The starting design is an antibody Fv modelled against a helical face of the exodeoxyribonuclease 7 small subunit from an unclassified member of the Planctomycetota. All structures and outcomes here are computed predictions, with no laboratory measurement behind them.

Target, possibly a single domain of the protein: MADNNISSLSFEQAIKKLTDIVGKIENGQISLEQSLAQYEQGMELIKHCRAILQKAEKKIEEISKEKEK

Starting design: VH: QVQLQESGPGLVKPSETLSLTCTVSGYSNILFRPWGWIRQPPGKGLEWIGSITALEGTYYNPSLKTRVTISVDTSKNQFSLKLSSVTAADTAVYYCARDNLAILLAKLFGGISFDIWGQGTMVTVSS VL: QSALTQPPSASGSPGQSVTISCTGTSSDIGGYGYVSWYQQHPGKAPKLMIYEVSKRPSGVPDRFSGSKSGNTASLTVSGLQAEDEADYYCSSDESLFVPVFGGGTKLTVL

Backbone model:
Amino acid sequence: MADNNISSLSFEQAIKKLTDIVGKIENGQISLEQSLAQYEQGMELIKHCRAILQKAEKKIEEISKEKEK
Amino acid sequence: QVQLQESGPGLVKPSETLSLTCTVSGYSNILFRPWGWIRQPPGKGLEWIGSITALEGTYYNPSLKTRVTISVDTSKNQFSLKLSSVTAADTAVYYCARDNLAILLAKLFGGISFDIWGQGTMVTVSS
Amino acid sequence: QSALTQPPSASGSPGQSVTISCTGTSSDIGGYGYVSWYQQHPGKAPKLMIYEVSKRPSGVPDRFSGSKSGNTASLTVSGLQAEDEADYYCSSDESLFVPVFGGGTKLTVL
């Protein structure tokens, strides 16, 4: 089970890994079992990407409130 | 080449259940893309019915949700539509279609765009 | 009923340009930012012409272009040809995996 330090990846690094996973699944070179394992890893990358985006959104809201002062 | 083909009865009696199947041929793996059902009443526009991903579940048009079931049979590379309690208003051409994006990308970036469609099948609701 | 508003018809002469509008709300076109356009000839299935606002699938000529501003998306067909005569539908997402279609625009080539 490869955790692979997903939490340490940048948004751009996570997107690159996610794109690679999609390519592996869709080119048909790996088994169904391997495809499902890759899909599960892809879901973890999506969660990480969403967390990064949520933090960015909160930061933008903070900046907007500081400007209102 | 990926091809989609709708099949099922063209005539359904009022109050019964409309049942259609979409068979996916060509590239083999139905699991990793969203698949949709869209209908078009004669002379009218397109209406999305619902979509399914084999791994993530189903999404339905809120106006039809109580009457619609979409399911998948991965062993046959097929997905199906059931629409219960039909009336004449359900008379339409029914299409199945594939989302342009693989499901992992669609979940992150959003947006459904249907890049491959079946030829459509006319379903008439009549006594 | 459609959540996206399109004019019921549009027309142009061969070689001209025509633009078809698609107006939604901040919950779809204005919110998600993504819009798709479909071409449908009589008796045929729809064909995807534009996705992600402005991208063309392989095989769609570059005389088809898409854009958006605020809550309104536009499909522009330049160098109008007889075969462009068809119905055109926009779509956008109200939420993740929940698309809505416009009511359609009949494009006539004069």

Heavy and light chain residues carry the prefixes H: and L:, and target residues have none. Numbering runs sequentially along each chain and follows no antibody scheme.

The heavy chain makes the contacts. CDR-H3 lays hydrophobic side chains across the target's helices, with H:L104 touching L18, V22, Y39, G42, M43 and I46. CDR-H1 reaches I25, E26 and L36, while CDR-H2 sits beside Y39. Each variant is compared with the reference, meaning the best design up to that point.

## Variant 1: H:L108N

In CDR-H3, H:L108 packs against I46 and C49. Replacing it with asparagine is disfavored by the calculation. The variant has no reliably predicted pose, so its contacts cannot be read. Asparagine is similar in size to leucine but polar, and this greasy patch probably offers its amide little in exchange for lost water.

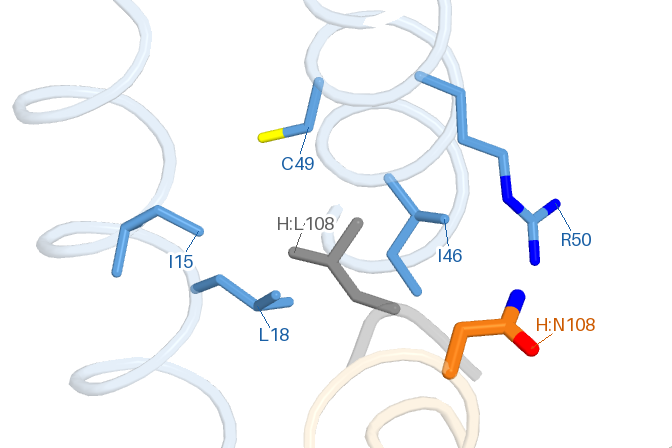
H:L108N overlaid on the reference pose near I46, C49 and R50, with the old side chain gray, the new one orange and target residues blue. Dashes in these pictures mark polar contacts in a single prediction; the text goes by what most predictions agree on, which may be fewer bonds.

## Variant 2: H:F32Q

The ring of H:F32, in CDR-H1, lies against I25, S35, L36 and Y39. The calculation disfavors glutamine here, and again the binder cannot be placed with confidence. A flexible polar chain is likely a poor substitute for a broad ring that covers a largely nonpolar surface.

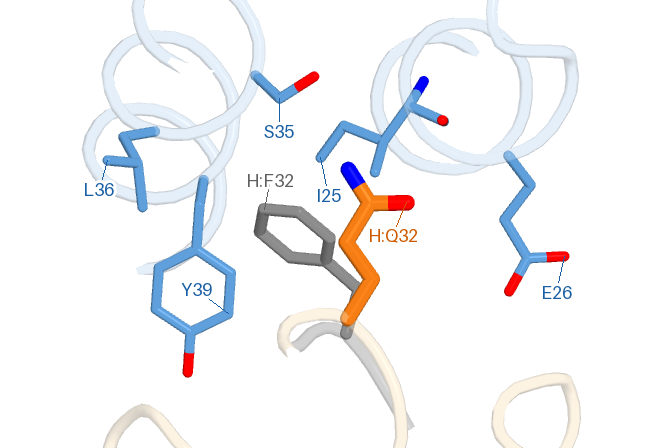
H:F32Q overlaid on the reference pose, with I25, L36 and Y39.

## Variant 3: H:I103L

This mutation exchanges H:I103, a CDR-H3 residue resting on Y39, for its isomer leucine. It is strongly favored by the calculation, and the variant becomes the reference.

H:L103 still rests on Y39. Elsewhere, H:F32 gains a contact with L32, and H:Y27 stops packing against E26. Isoleucine branches at the beta carbon, next to the backbone, whereas leucine branches one carbon farther out. That difference may let the loop settle more comfortably, although the contacts alone do not explain so large an effect.

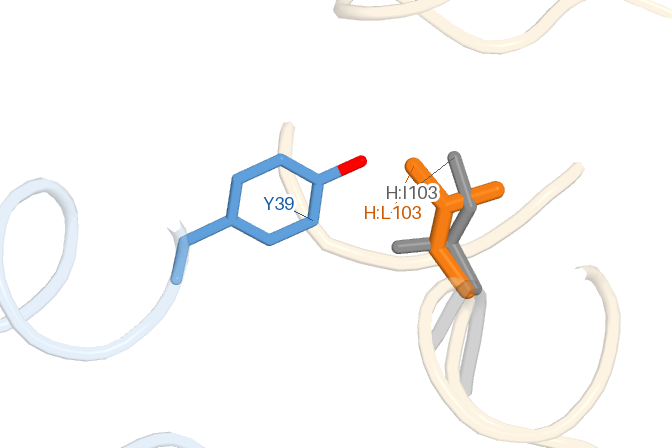
H:I103L beside target Y39.

## Variant 4: L:I29V

L:I29 belongs to CDR-L1 and has no persistent contact with the target. Shortening it to valine is neutral in the calculation, so the reference stays. Valine is equally uninvolved, as might be expected of a conservative change away from the interface. H:L55 touches L36 in this model, with no evident benefit.

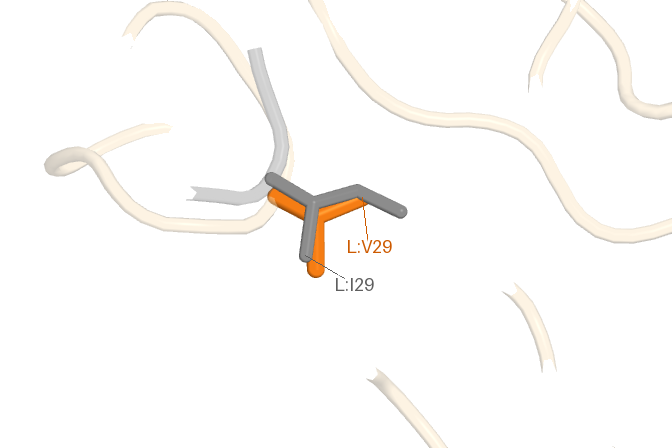
L:I29V, with no target residue near enough to show.

## Variant 5: H:L101H

Although it lies in CDR-H3, H:L101 makes no lasting contact with the target. Histidine in its place is disfavored. The new residue does not engage the target either, so the interface offers no explanation. One possibility is that leucine helps support the loop from within the antibody.

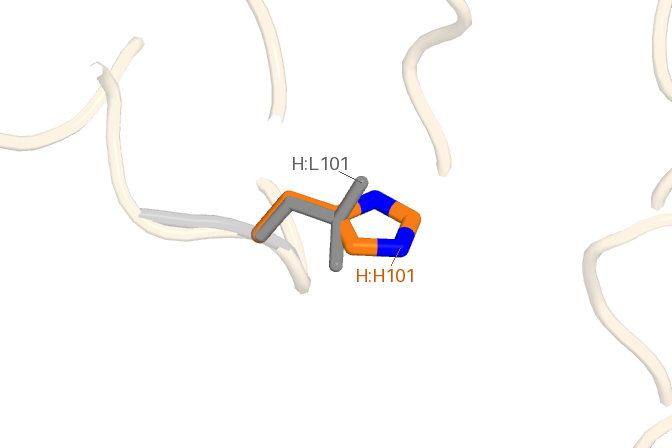
H:L101H, with no target residue within drawing range.

## Variant 6: L:G30R

Here a long, positive arginine replaces L:G30, a CDR-L1 glycine without a steady target partner. The calculation shows no real preference, and the mutation is not kept. Arginine finds no partner of its own. A close approach between the like charges of H:K107 and R50, present in the reference, disappears without improving the result.

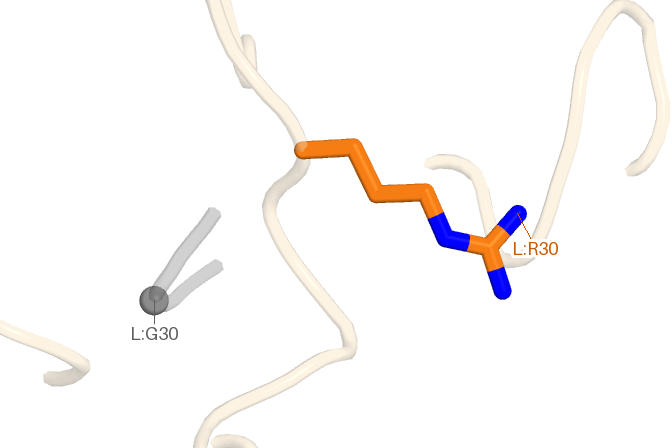
L:G30R, with the reference binder overlaid on the variant's pose and no target residue close enough to show.

## Variant 7: H:R33K

H:R33 in CDR-H1 forms a salt bridge with E26, and lysine preserves its positive charge. The calculation strongly disfavors the exchange and yields no dependable pose. Charge alone therefore seems insufficient. Arginine reaches farther, and its flat guanidinium group can make paired hydrogen bonds to a carboxylate, a geometry that lysine cannot reproduce.

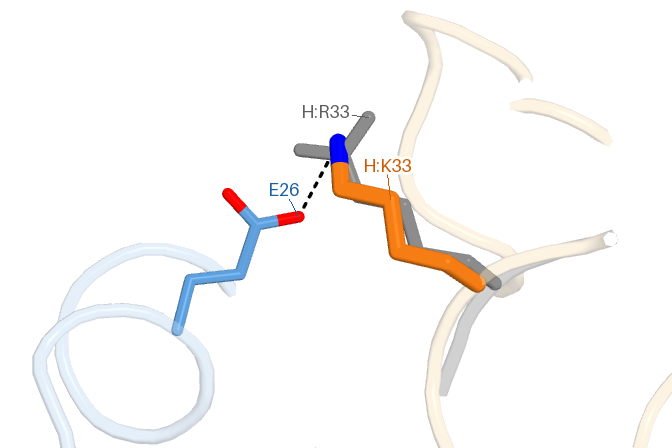
H:R33K beside target E26.

## Variant 8: H:L31F

H:L31, also in CDR-H1, only grazes target L32. Enlarging it to phenylalanine is disfavored by the calculation. The ring does pack against L32, and H:Y27 regains its packing on E26, so the added contacts do not account for the result. The larger residue may disturb how the loop sits.

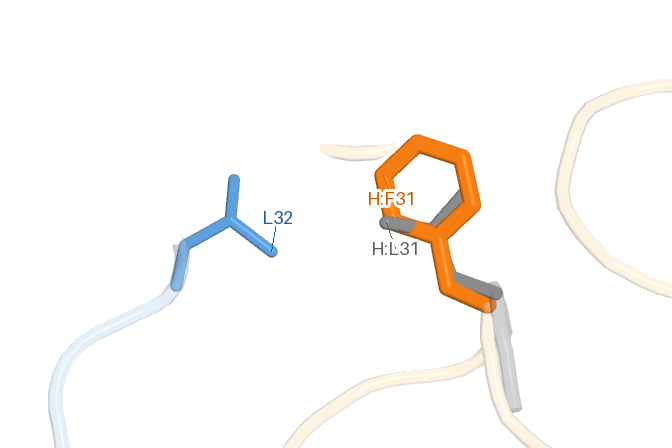
H:L31F beside target L32.

## Variant 9: H:L55M

In the reference, H:L55 of CDR-H2 leans on Y39. Methionine, which is also hydrophobic but unbranched, is disfavored. It touches the same tyrosine, leaving the cause uncertain. Its more flexible chain may fit the ring less snugly than leucine does.

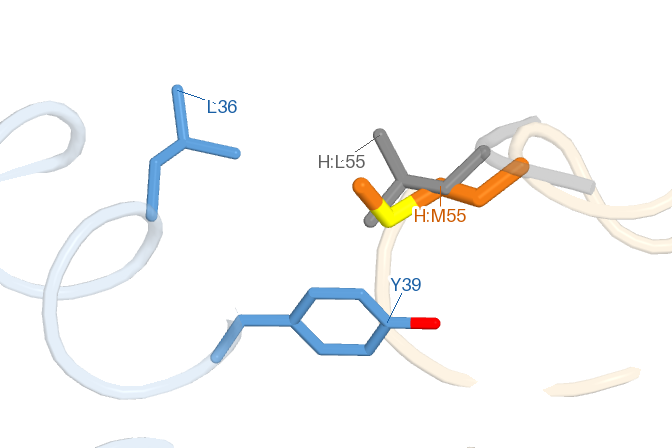
H:L55M with L36 and Y39.

## Variant 10: H:K107W

H:K107 in CDR-H3 packs against M43 and hydrogen bonds through its backbone to R50, while its positive charge lies near that same arginine. Tryptophan at this position is strongly disfavored by the calculation. No trustworthy pose emerges. The mutation removes the charge, but the large, rigid indole may be too bulky for the space beside M43.

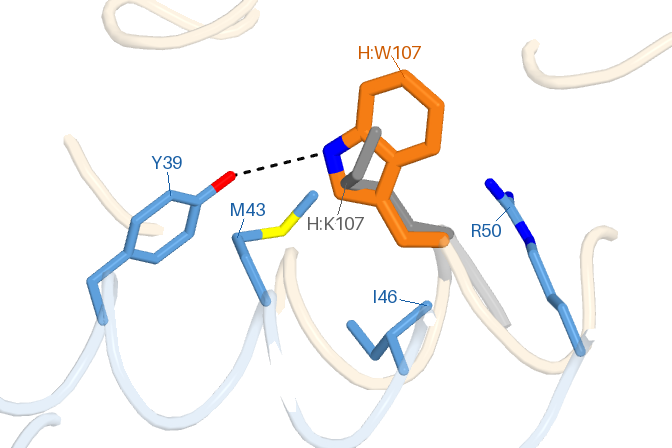
H:K107W with M43, I46 and R50.

## Variant 11: H:A102H

The methyl group of H:A102, in CDR-H3, sits against V22. The calculation strongly disfavors histidine here.

The ring reaches E26 as well as V22. H:Y27 packs on E26 again, H:F32 loses L32, and H:K107 no longer lies close to the charge of R50. These scattered changes suggest that the larger side chain nudges the binder out of its preferred position.

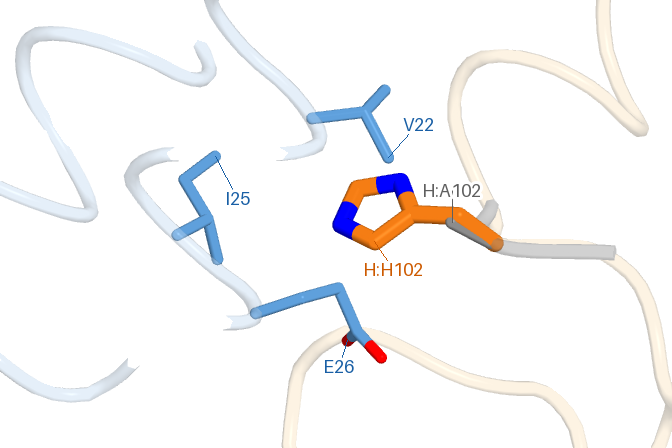
H:A102H with V22, I25 and E26.

## Variant 12: H:E56S

H:E56 in CDR-H2 makes a hydrogen bond to Y39. The shorter, uncharged serine is disfavored. It keeps a hydrogen bond to Y39, while H:L55 picks up L36 and the charges of H:K107 and R50 separate. None of this explains the decline, but glutamate's reach or charge may make it the better partner for the tyrosine hydroxyl.

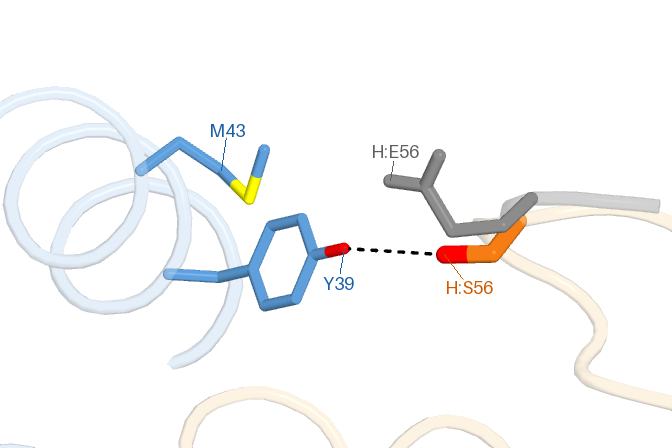
H:E56S with Y39 and M43.

## Variant 13: H:L103V

This variant puts valine in place of H:L103, which rests on Y39. The mutation is disfavored by the calculation. Valine still touches Y39, but H:F32 loses its contact with L32. Both valine and the original isoleucine are beta-branched, and both lack that contact, which supports the inference that leucine's shape helps seat the binder.

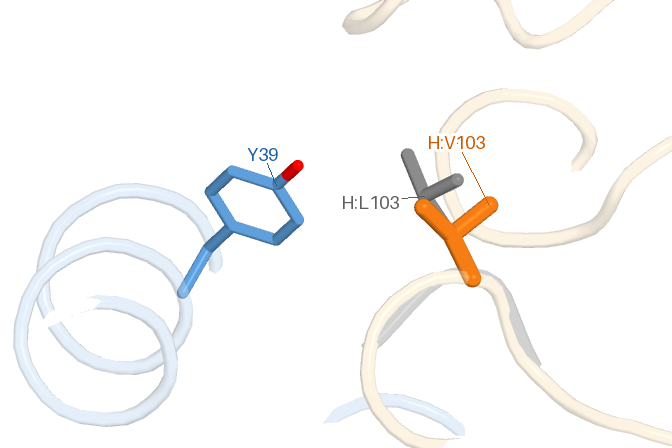
H:L103V beside target Y39.

## Variant 14: L:D93N

L:D93 in CDR-L3 has no consistent contact with the target. The calculation disfavors its neutral counterpart, asparagine. The new residue also stays clear of the target, and the only contact gained is between H:L55 and L36. The cause is not apparent, though the aspartate's charge could matter within the antibody.

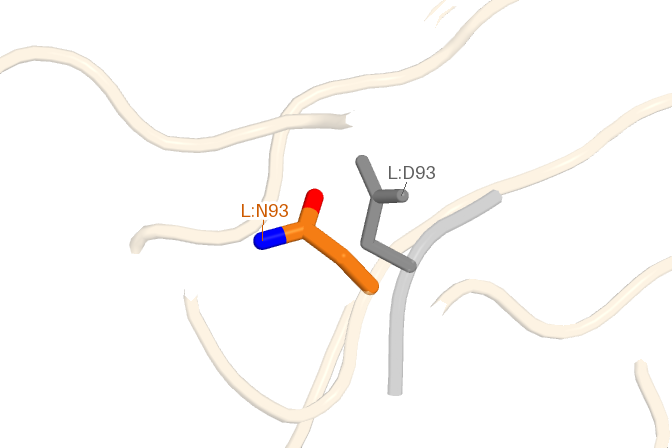
L:D93N, with no target residue near enough to draw.

## Variant 15: H:A102I

H:A102, which touches V22, now becomes the larger, nonpolar isoleucine. This is strongly disfavored by the calculation.

H:I102 contacts V22, I25 and E26. In addition, H:N29 hydrogen bonds to the backbone of I25, and H:L55 reaches L36. Since polar histidine and nonpolar isoleucine both fare much worse than alanine, size is the likely problem. In a tight space, extra contacts can signal crowding.

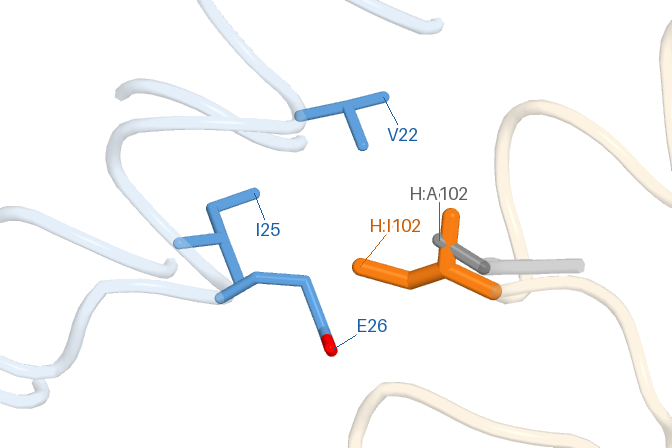
H:A102I with V22, I25 and E26.

## Variant 16: H:K107L

Leucine replaces H:K107, which packs on M43, makes a backbone hydrogen bond to R50 and holds its charge near that arginine. The calculation favors this mutation, and the variant becomes the reference.

H:L107 keeps the M43 contact and the backbone bond, adds I46, and carries no charge to repel R50. H:L55 also gains L36, and H:E56 now packs against Y39. Tryptophan removed the charge too, so the benefit probably depends on a nonpolar side chain compact enough to fit.

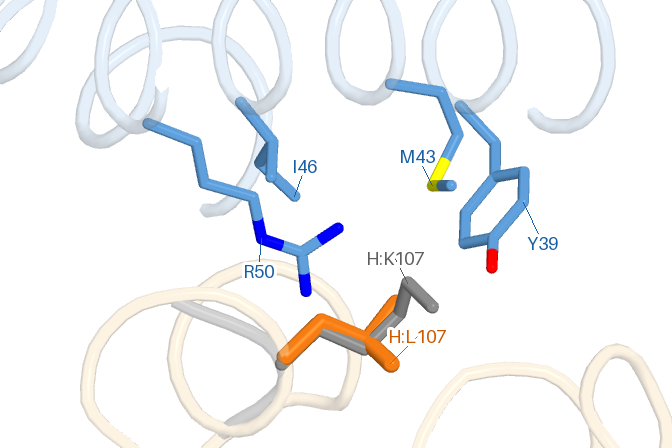
H:K107L with M43, I46 and R50.

## The resulting design

The best design overall carries H:I103L and H:K107L. The calculation strongly favors it over the starting design and predicts its interface with confidence.

Final design: VH: QVQLQESGPGLVKPSETLSLTCTVSGYSNILFRPWGWIRQPPGKGLEWIGSITALEGTYYNPSLKTRVTISVDTSKNQFSLKLSSVTAADTAVYYCARDNLALLLALLFGGISFDIWGQGTMVTVSS VL: QSALTQPPSASGSPGQSVTISCTGTSSDIGGYGYVSWYQQHPGKAPKLMIYEVSKRPSGVPDRFSGSKSGNTASLTVSGLQAEDEADYYCSSDESLFVPVFGGGTKLTVL

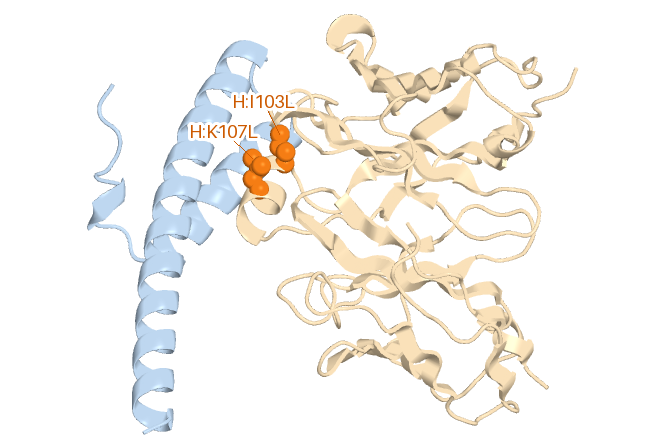
The final complex, with the target pale blue, the binder pale orange and the side chains that differ from the start as orange spheres.

## What this target wants

The predictions favor a closely fitted hydrophobic surface across the target's helices. H:L104 covers the center, H:L105 meets L18 and V22, and H:F109 reaches I15, although these positions were not varied. Leucine is preferred at H:103 against Y39, at H:107 against M43 and I46, and at H:108 against I46 and C49. The aromatic H:F32 spans I25, L32, S35, L36 and Y39, with H:L55 alongside. Opposite V22, H:102 should stay as small as alanine.

The favored polar partners are arginine at H:33 for E26, glutamate at H:56 for Y39, and the backbone of H:107 for R50.

The predictions argue against polar replacements at H:32 and H:108, beta branching at H:103, and extra bulk at H:31 and H:102. At H:107, they discourage both a large ring and a positive charge beside R50. H:L101 and L:D93 are also best retained, even though neither steadily touches the target.